# Antibody substitutions against a Methylobacterium DUF1488 protein

The binder, an antibody Fv, covers a surface of loops, charged strands and a short helical stretch on a DUF1488 domain-containing protein from an unclassified Methylobacterium. All structures and binding outcomes here come from computation, not experiment.

Target: MVRINGGKQAMPLDRSQCGTPRVERGGTYLRWVMRDGDDAVTCRILADTLRELFDGPDADAVDLFLGNQSEVEQAAQERYAAMGAPDGVVELEHIDFI

Starting design: VH: EVKLHQSGAELVNPGASVKISCKAPGYIFNDPYNEWVKQRPGHGLEWIGEIDEELGEINYNEKFKDKATFTADTSSNTAYMQLSSLTSDDSAVYYCAKDALIYWGQGTTVTVSS VL: DIELTQSPSSMYASLGERVTITCKASQDIINIRNWFQQKPGKSPKTLIYHTNNLADGVPSRFSGSGSGQDYSLIISSLEFEDMGIYYCLQYYSFSNTFGGGTKLELK

Backbone model:
């Protein structure tokens, strides 16, 4: 069943409860975990993509994520609904925010 | 209740090193990091740093980057913190915590003799 | 570096009283990661995470709120078991910082 944003059924990928986003690989990626029922789903985005999207060229990617969490999570939900998690990861790019 | 088990108290000489273990049960955590916290009597809490036990990613508080070293053994669900070049300022209770500081170990007291 | 100033540093309160403990950041931040309670000789216990989310098993008389520089932990009706030291923790701009603590004692 396809779920469509804007007043439709809830998206399948949910925010992890107490989970905290982290930068990894020397600050190159931001990684966080979301849930599909009982399944943990790894989400990732380049830190520089967050900086470009949210106009913070020197900002901490964790800060940018937390300040824009609903929008980033919604992009992850939409990508997951369309493409799943190939290679076990939902990997966001600029195009997921258009 | 999920509880982490830390190694026992340590009484050590100045200049020595100590390695504290932190064993997690086979619980599925919402956050993969093991975080470490220092508490000196009457001085509150200080964040030391964290390690992702599966990927080995490490983030240190800059204050502790030359004091603490983290490792992990994924097969035994055990994280380790080594403290080096011990001084009296390192005498404290050290905690490990999981799942974004929801689940805590019982603490390990380190006493550096004068 | 961001500093967290907790107020008050200590206080006395009566059973059934509404208690408010504050955490003020030296600049705007996004969230308080955790509010903790610590009893003598025990590990810290998370009460609230991400500013206002109640941790599992924590009584509903605890709540959190705030934004910008000003954050609060609220106990709606103090109980004897609520005595202890309370701490806040934040992450912002590459740094994790604890507040200095608030000791809560029975009046």
């Amino acid at each position: 069943m396809v779920r469509i944003n804007g007043g439709k059924q809830a998206m399948p990928l949910d925010r992890s409860q107490c989970g905290t986003p982290r930068v990894e690989r020397g600050g190159t990626y931001l990684r966080w975990v979301m849930r599909d029922g009982d399944d943990a789903v790894t989400c990732r985005i380049l830190a520089d993509t967050l900086r470009e999207l949210f106009d913070g060229p020197d900002a901490d990617a964790v800060d940018l994520f937390l300040g824009n969490q609903s929008e980033v999570e919604q992009a992850a939900q939409e990508r997951y609904a369309a493409m799943g998690a190939p290679d076990g990861v939902v990997e966001l790019e600029h195009i997921d925010f258009i | 209740e999920v509880k982490l088990h830390q190694s026992g108290a340590e009484l050590v000489n100045p200049g020595a090193s100590v390695k504290i273990s932190c064993k997690a049960p086979g619980y599925i955590f919402n956050d993969p990091y093991n975080e470490w916290v220092k508490q000196r009597p009457g001085h509150g809490l200080e964040w030391i740093g964290e390690i992702d036990e599966e990927l080995g990613e490490i983030n240190y508080n800059e204050k502790f980057k030359d004091k603490a070293t983290f490792t992990a053994d994924t097969s035994s669900n055990t994280a380790y913190m080594q403290l080096s070049s011990l001084t009296s300022d390192d005498s404290a209770v050290y905690y490990c915590a999981k799942d974004a500081l929801i689940y805590w170990g019982q603490g390990t007291t380190v006493t550096v003799s004068s | 570096d961001i500093e967290l100033t907790q107020s008050p540093s200590s206080m006395y309160a009566s059973l059934g009283e509404r208690v408010t403990i504050t955490c003020k950041a030296s600049q705007d931040i996004i969230n308080i990661r955790n509010w903790f309670q610590q009893k003598p000789g025990k590990s810290p216990k998370t009460l609230i995470y991400h500013t206002n989310n109640l941790a599992d098993g924590v009584p509903s008389r605890f709540s959190g709120s705030g934004s910008g520089q000003d954050y609060s932990l609220i106990i709606s009706s103090l109980e004897f078991e609520d005595m202890g030291i309370y701490y806040c923790l934040q992450y912002y701009s590459f740094s994790n910082t604890f507040g200095g603590g608030t000791k809560l004692e029975l009046k």

H: and L: mark the binder's heavy and light chains, and unprefixed residues belong to the target. Numbering is sequential along each chain.

## H:Phe29 to Arg

H:Phe29, in CDR-H1, has no stable target contact. Predicted binding strength for the mutant is level with the baseline, the starting design. Arginine finds no partner either, which probably explains the tolerance.

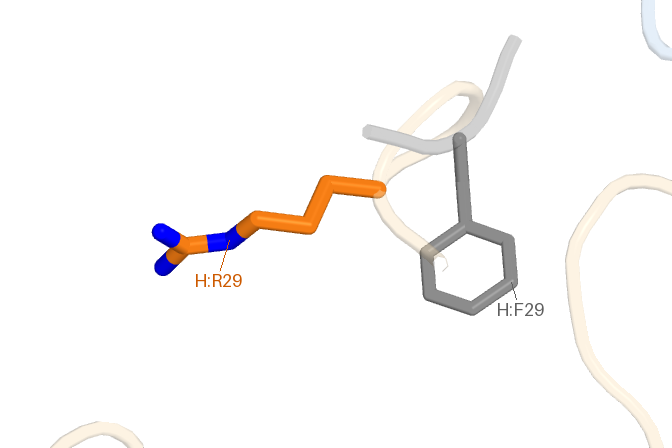
H:Phe29 to Arg, with no target residue near enough to draw; close-ups show old side chains gray, new ones orange and target residues blue. Only one of the repeated predictions is pictured each time, with dashes for its possible hydrogen bonds; the text goes by what most predictions agree on, which may be fewer bonds.

## L:Tyr92 to Lys

L:Tyr92, in CDR-L3, rests against Asp63. Carrying lysine, the binder is expected to attach about as firmly. A salt bridge to Asp63 forms and other contacts appear, but L:Ser93 loses its backbone hydrogen bond and H:Asp99 leaves Cys18. Gains and losses may cancel.

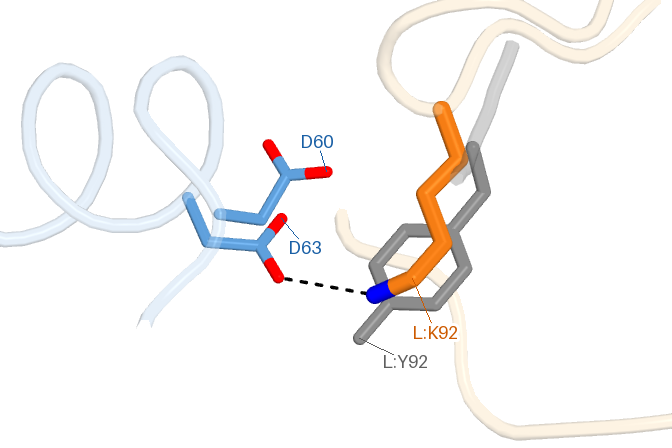
L:Tyr92 to Lys, with Asp60 and Asp63.

## H:Asp31 to Ile

H:Asp31, in CDR-H1, forms a salt bridge with Arg22. The substitution leaves a weaker predicted binder. Isoleucine lies against Gly19 in a different binding pose, suggesting that the lost charge pair helps orient the antibody.

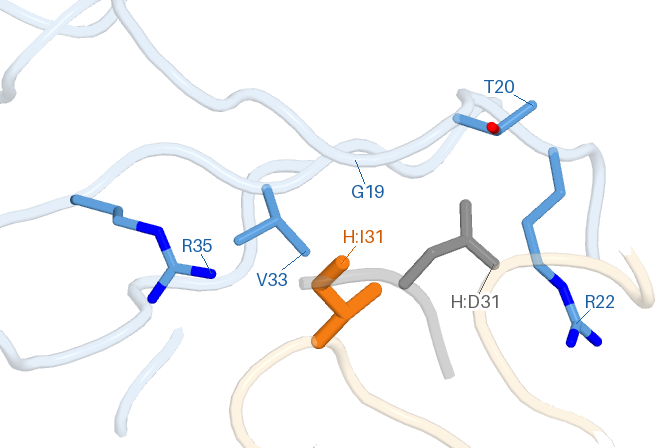
H:Asp31 to Ile, with Gly19, Thr20 and Arg22.

## H:Ile102 to Phe

H:Ile102, in CDR-H3, makes no consistent target contact. Computed binding strength seems about equal to the baseline's. The ring reaches Gln17, but touching this polar loop residue apparently adds little.

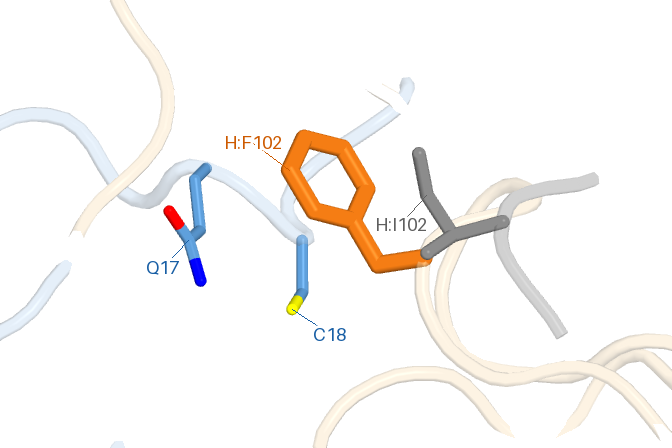
H:Ile102 to Phe, with Gln17 and Cys18.

## L:Tyr49 to Arg

The framework residue L:Tyr49 packs against Gln17. With arginine, the binder is predicted to attach less firmly. The new hydrogen bond to the Cys18 backbone probably fails to replace the ring's broad contact.

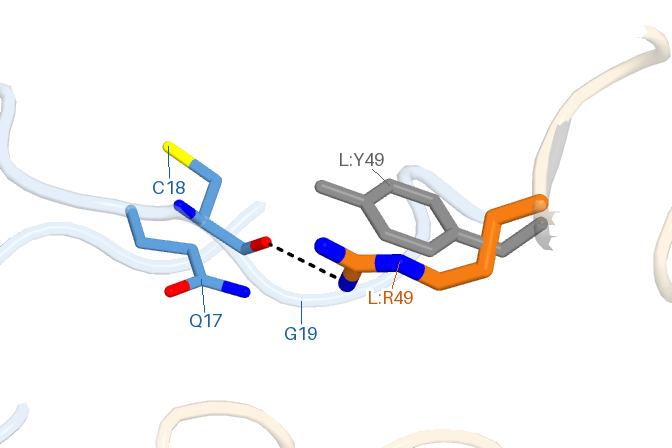
L:Tyr49 to Arg, with Gln17, Cys18 and Gly19.

## H:Glu57 to Tyr

H:Glu57, in CDR-H2, sits near the similarly charged Glu24. Tyrosine gives a weaker binder in the model. It leans on Arg25, and the antibody adopts another pose, which may cost more than relieving the repulsion gains.

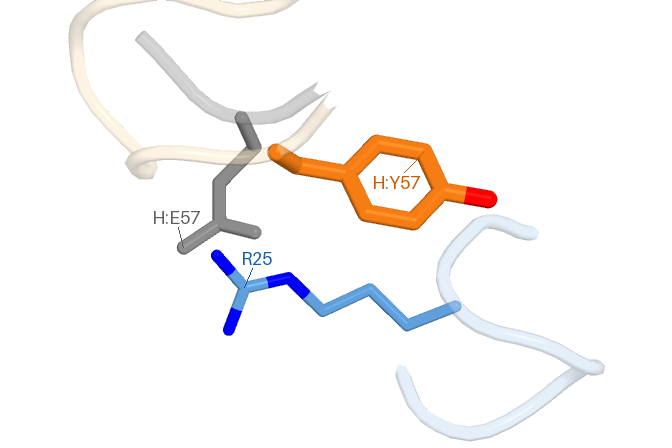
H:Glu57 to Tyr, with Arg25.

## L:Tyr92 to Ala

This substitution removes the ring that rests on Asp63. Predicted binding strength stays about level. Alanine has no lasting contact and the L:Ser93 backbone hydrogen bond disappears, while L:Arg33 gains contact with Thr20. The ring appears dispensable.

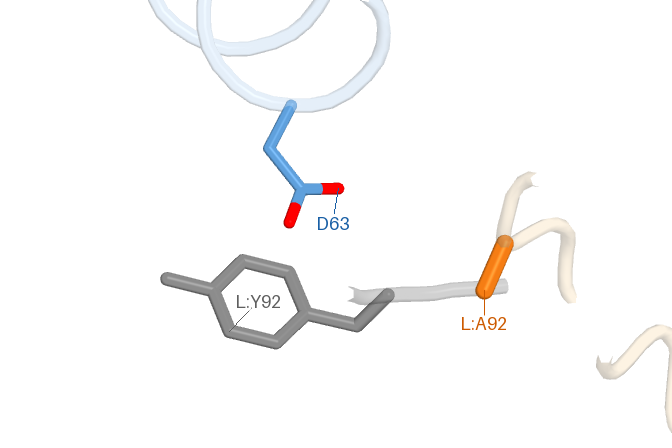
L:Tyr92 to Ala, with Asp63.

## L:Ser93 to Leu

L:Ser93, in CDR-L3, hydrogen bonds to Asp63 through its backbone. Carrying leucine, the binder is expected to hold less firmly. Leucine only grazes Asp63. Both L:Tyr92 mutants lose the same bond without penalty, so a bulky hydrophobe beside a carboxylate may be the greater problem.

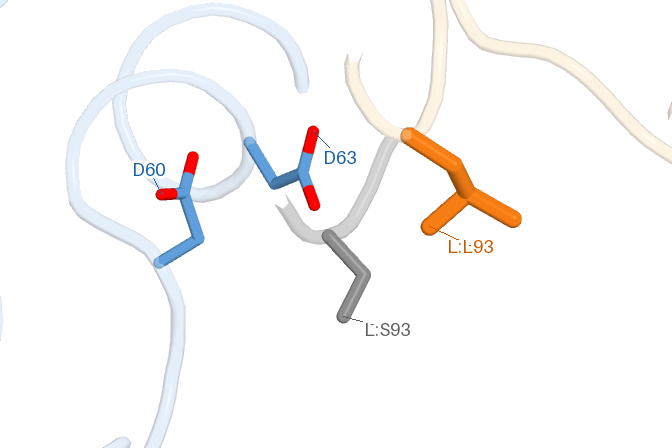
L:Ser93 to Leu, with Asp60 and Asp63.

## H:Ala100 to Ser

H:Ala100, in CDR-H3, touches Cys18. Serine makes a stronger predicted binder. It keeps that contact and hydrogen bonds to the backbones of Cys18 and Thr20, and to the Thr20 side chain. A small hydroxyl likely satisfies the loop's polar groups without crowding them. This mutant becomes the baseline.

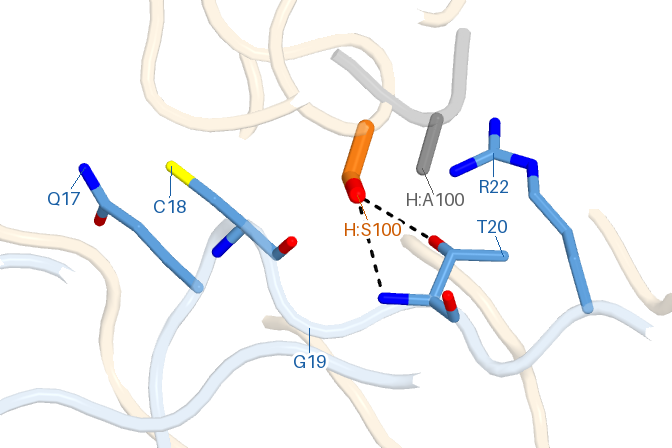
H:Ala100 to Ser, with Cys18, Gly19 and Thr20.

## L:Ser93 to Tyr

In the new baseline, L:Ser93 bonds to Asp63 through both backbone and side chain. Modelled binding strength for the mutant is lower. Tyrosine lies against Val23 instead, and L:Tyr92 loses its Asp63 contact. As with leucine, a large side chain seems to fit poorly.

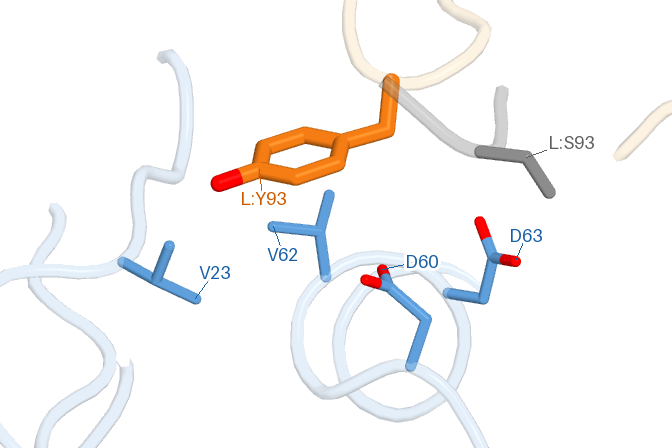
L:Ser93 to Tyr, with Val23, Val62 and Asp63.

## H:Asp52 to Asn

H:Asp52, in CDR-H2, pairs with Arg31 in the starting design but now sits near Glu24. Carrying asparagine, the binder is predicted to attach more firmly. The amide hydrogen bonds to Glu24, and H:Tyr33 and H:Leu55 also close onto that residue. Repulsion probably turns into attraction with little change in shape. The substitution joins the baseline.

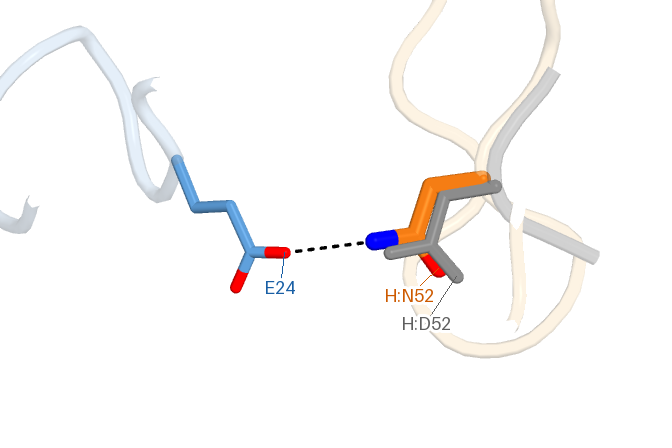
H:Asp52 to Asn, with Glu24.

## H:Asp31 to Glu and L:Tyr92 to Lys

H:Asp31 now forms salt bridges with Arg22 and Arg31, while L:Tyr92 rests on Asp63. Together, the substitutions leave a stronger computed binder, and both enter the baseline.

H:Glu31 keeps only the Arg22 bridge, and L:Lys92 pairs with Asp63. L:Phe94 gains contact with Arg22, while L:Ile30 leaves Gly67 and L:Tyr91 leaves Pro21. Charge matching may contribute, but neither substitution can take the credit: lysine alone is neutral on the earlier baseline, and glutamate is untested alone.

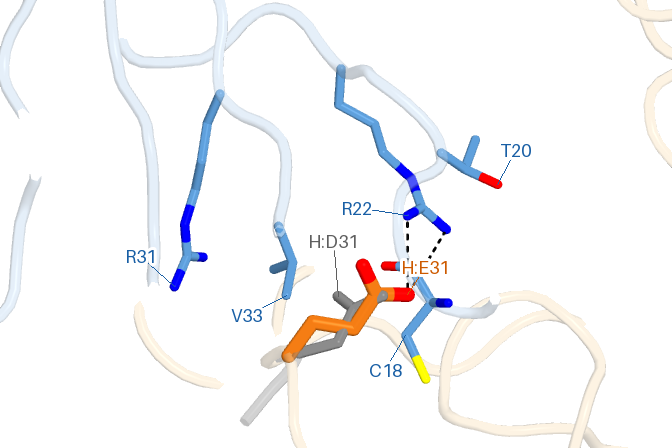
H:Asp31 to Glu, with Arg22, Arg31 and Val33.

## L:Ile30 to Tyr

L:Ile30, in CDR-L1, lies against Asp63 and Leu66 on the helix. Predicted binding strength seems level with the baseline. Tyrosine extends the contact to Gly67, but the L:Lys92 salt bridge is lost, perhaps offsetting the gain.

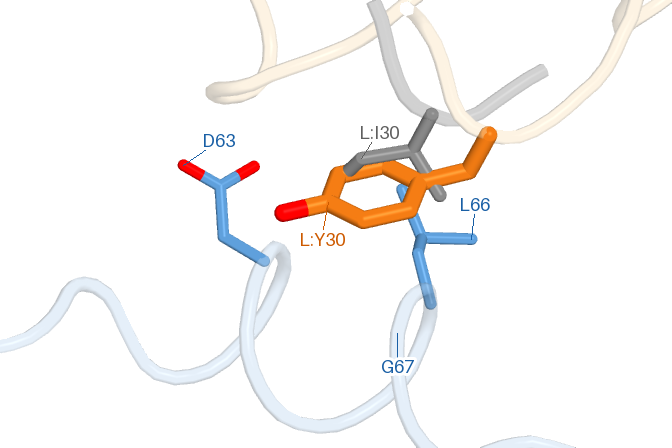
L:Ile30 to Tyr, with Asp63, Leu66 and Gly67.

## H:Asn30 to Ile

H:Asn30, in CDR-H1, touches Cys18 and Ala40. With isoleucine, the binder is expected to attach about as firmly. It adds Val33, and L:Tyr91 regains Pro21, but the hydrogen bonds from H:Ser100 to Cys18 and from L:Tyr49 to Arg35 disappear. Extra packing seems to balance lost polar contacts.

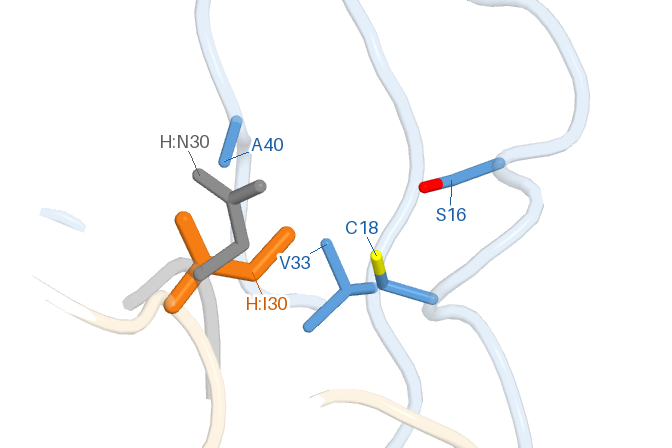
H:Asn30 to Ile, with Cys18, Val33 and Ala40.

## L:Ile30 to Asp

The baseline's L:Ile30 still packs against Asp63 and Leu66. Aspartate leaves a far weaker predicted binder. It lands near Asp60 and the pose shifts. Despite new backbone hydrogen bonds elsewhere, the heavy chain loses contacts with Cys18, Arg22 and Glu24. The likely cause is trading nonpolar packing for a negative charge beside an acidic patch.

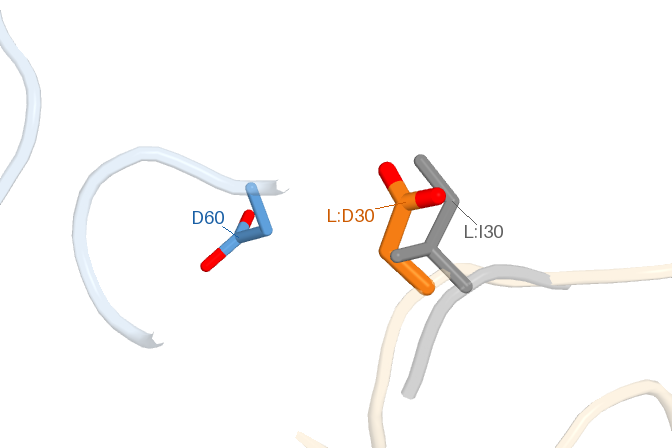
L:Ile30 to Asp, with Asp60.

## The resulting design

The best design combines H:Ala100 to Ser, H:Asp52 to Asn, H:Asp31 to Glu and L:Tyr92 to Lys. Its predicted binding is far stronger than the starting design's, and its interface is modelled with confidence.

Final design: VH: EVKLHQSGAELVNPGASVKISCKAPGYIFNEPYNEWVKQRPGHGLEWIGEINEELGEINYNEKFKDKATFTADTSSNTAYMQLSSLTSDDSAVYYCAKDSLIYWGQGTTVTVSS VL: DIELTQSPSSMYASLGERVTITCKASQDIINIRNWFQQKPGKSPKTLIYHTNNLADGVPSRFSGSGSGQDYSLIISSLEFEDMGIYYCLQYKSFSNTFGGGTKLELK

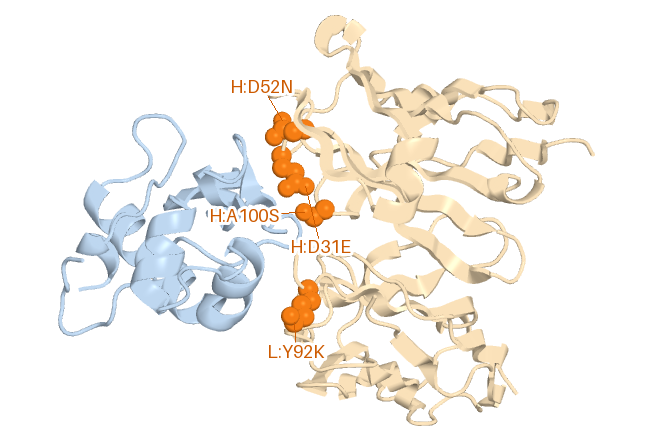
The final complex, with the target pale blue, the binder pale orange and side chains that differ from the start as orange spheres.

## What this target wants

The predictions favor acidic side chains around Arg22, supplied by H:Glu31, H:Glu35 and H:Glu50, and a neutral hydrogen bond donor, H:Asn52, facing Glu24. Along the loop from Gln17 to Thr20, they favor a small hydroxyl at H:Ser100 and the ring of L:Tyr49.

At the helix, they favor small, polar L:Ser93 beside Asp63 and an uncharged packing residue, isoleucine or tyrosine, at L:30. Lysine suits L:92, though its individual benefit is unproven.

They disfavor an acid at L:30 most strongly, along with bulk at L:93, isoleucine at H:31, arginine at L:49 and tyrosine at H:57. Larger hydrophobic contacts at H:30 or H:102 bring no predicted gain, so matching charge and hydrogen bonding appears more useful here than adding bulk.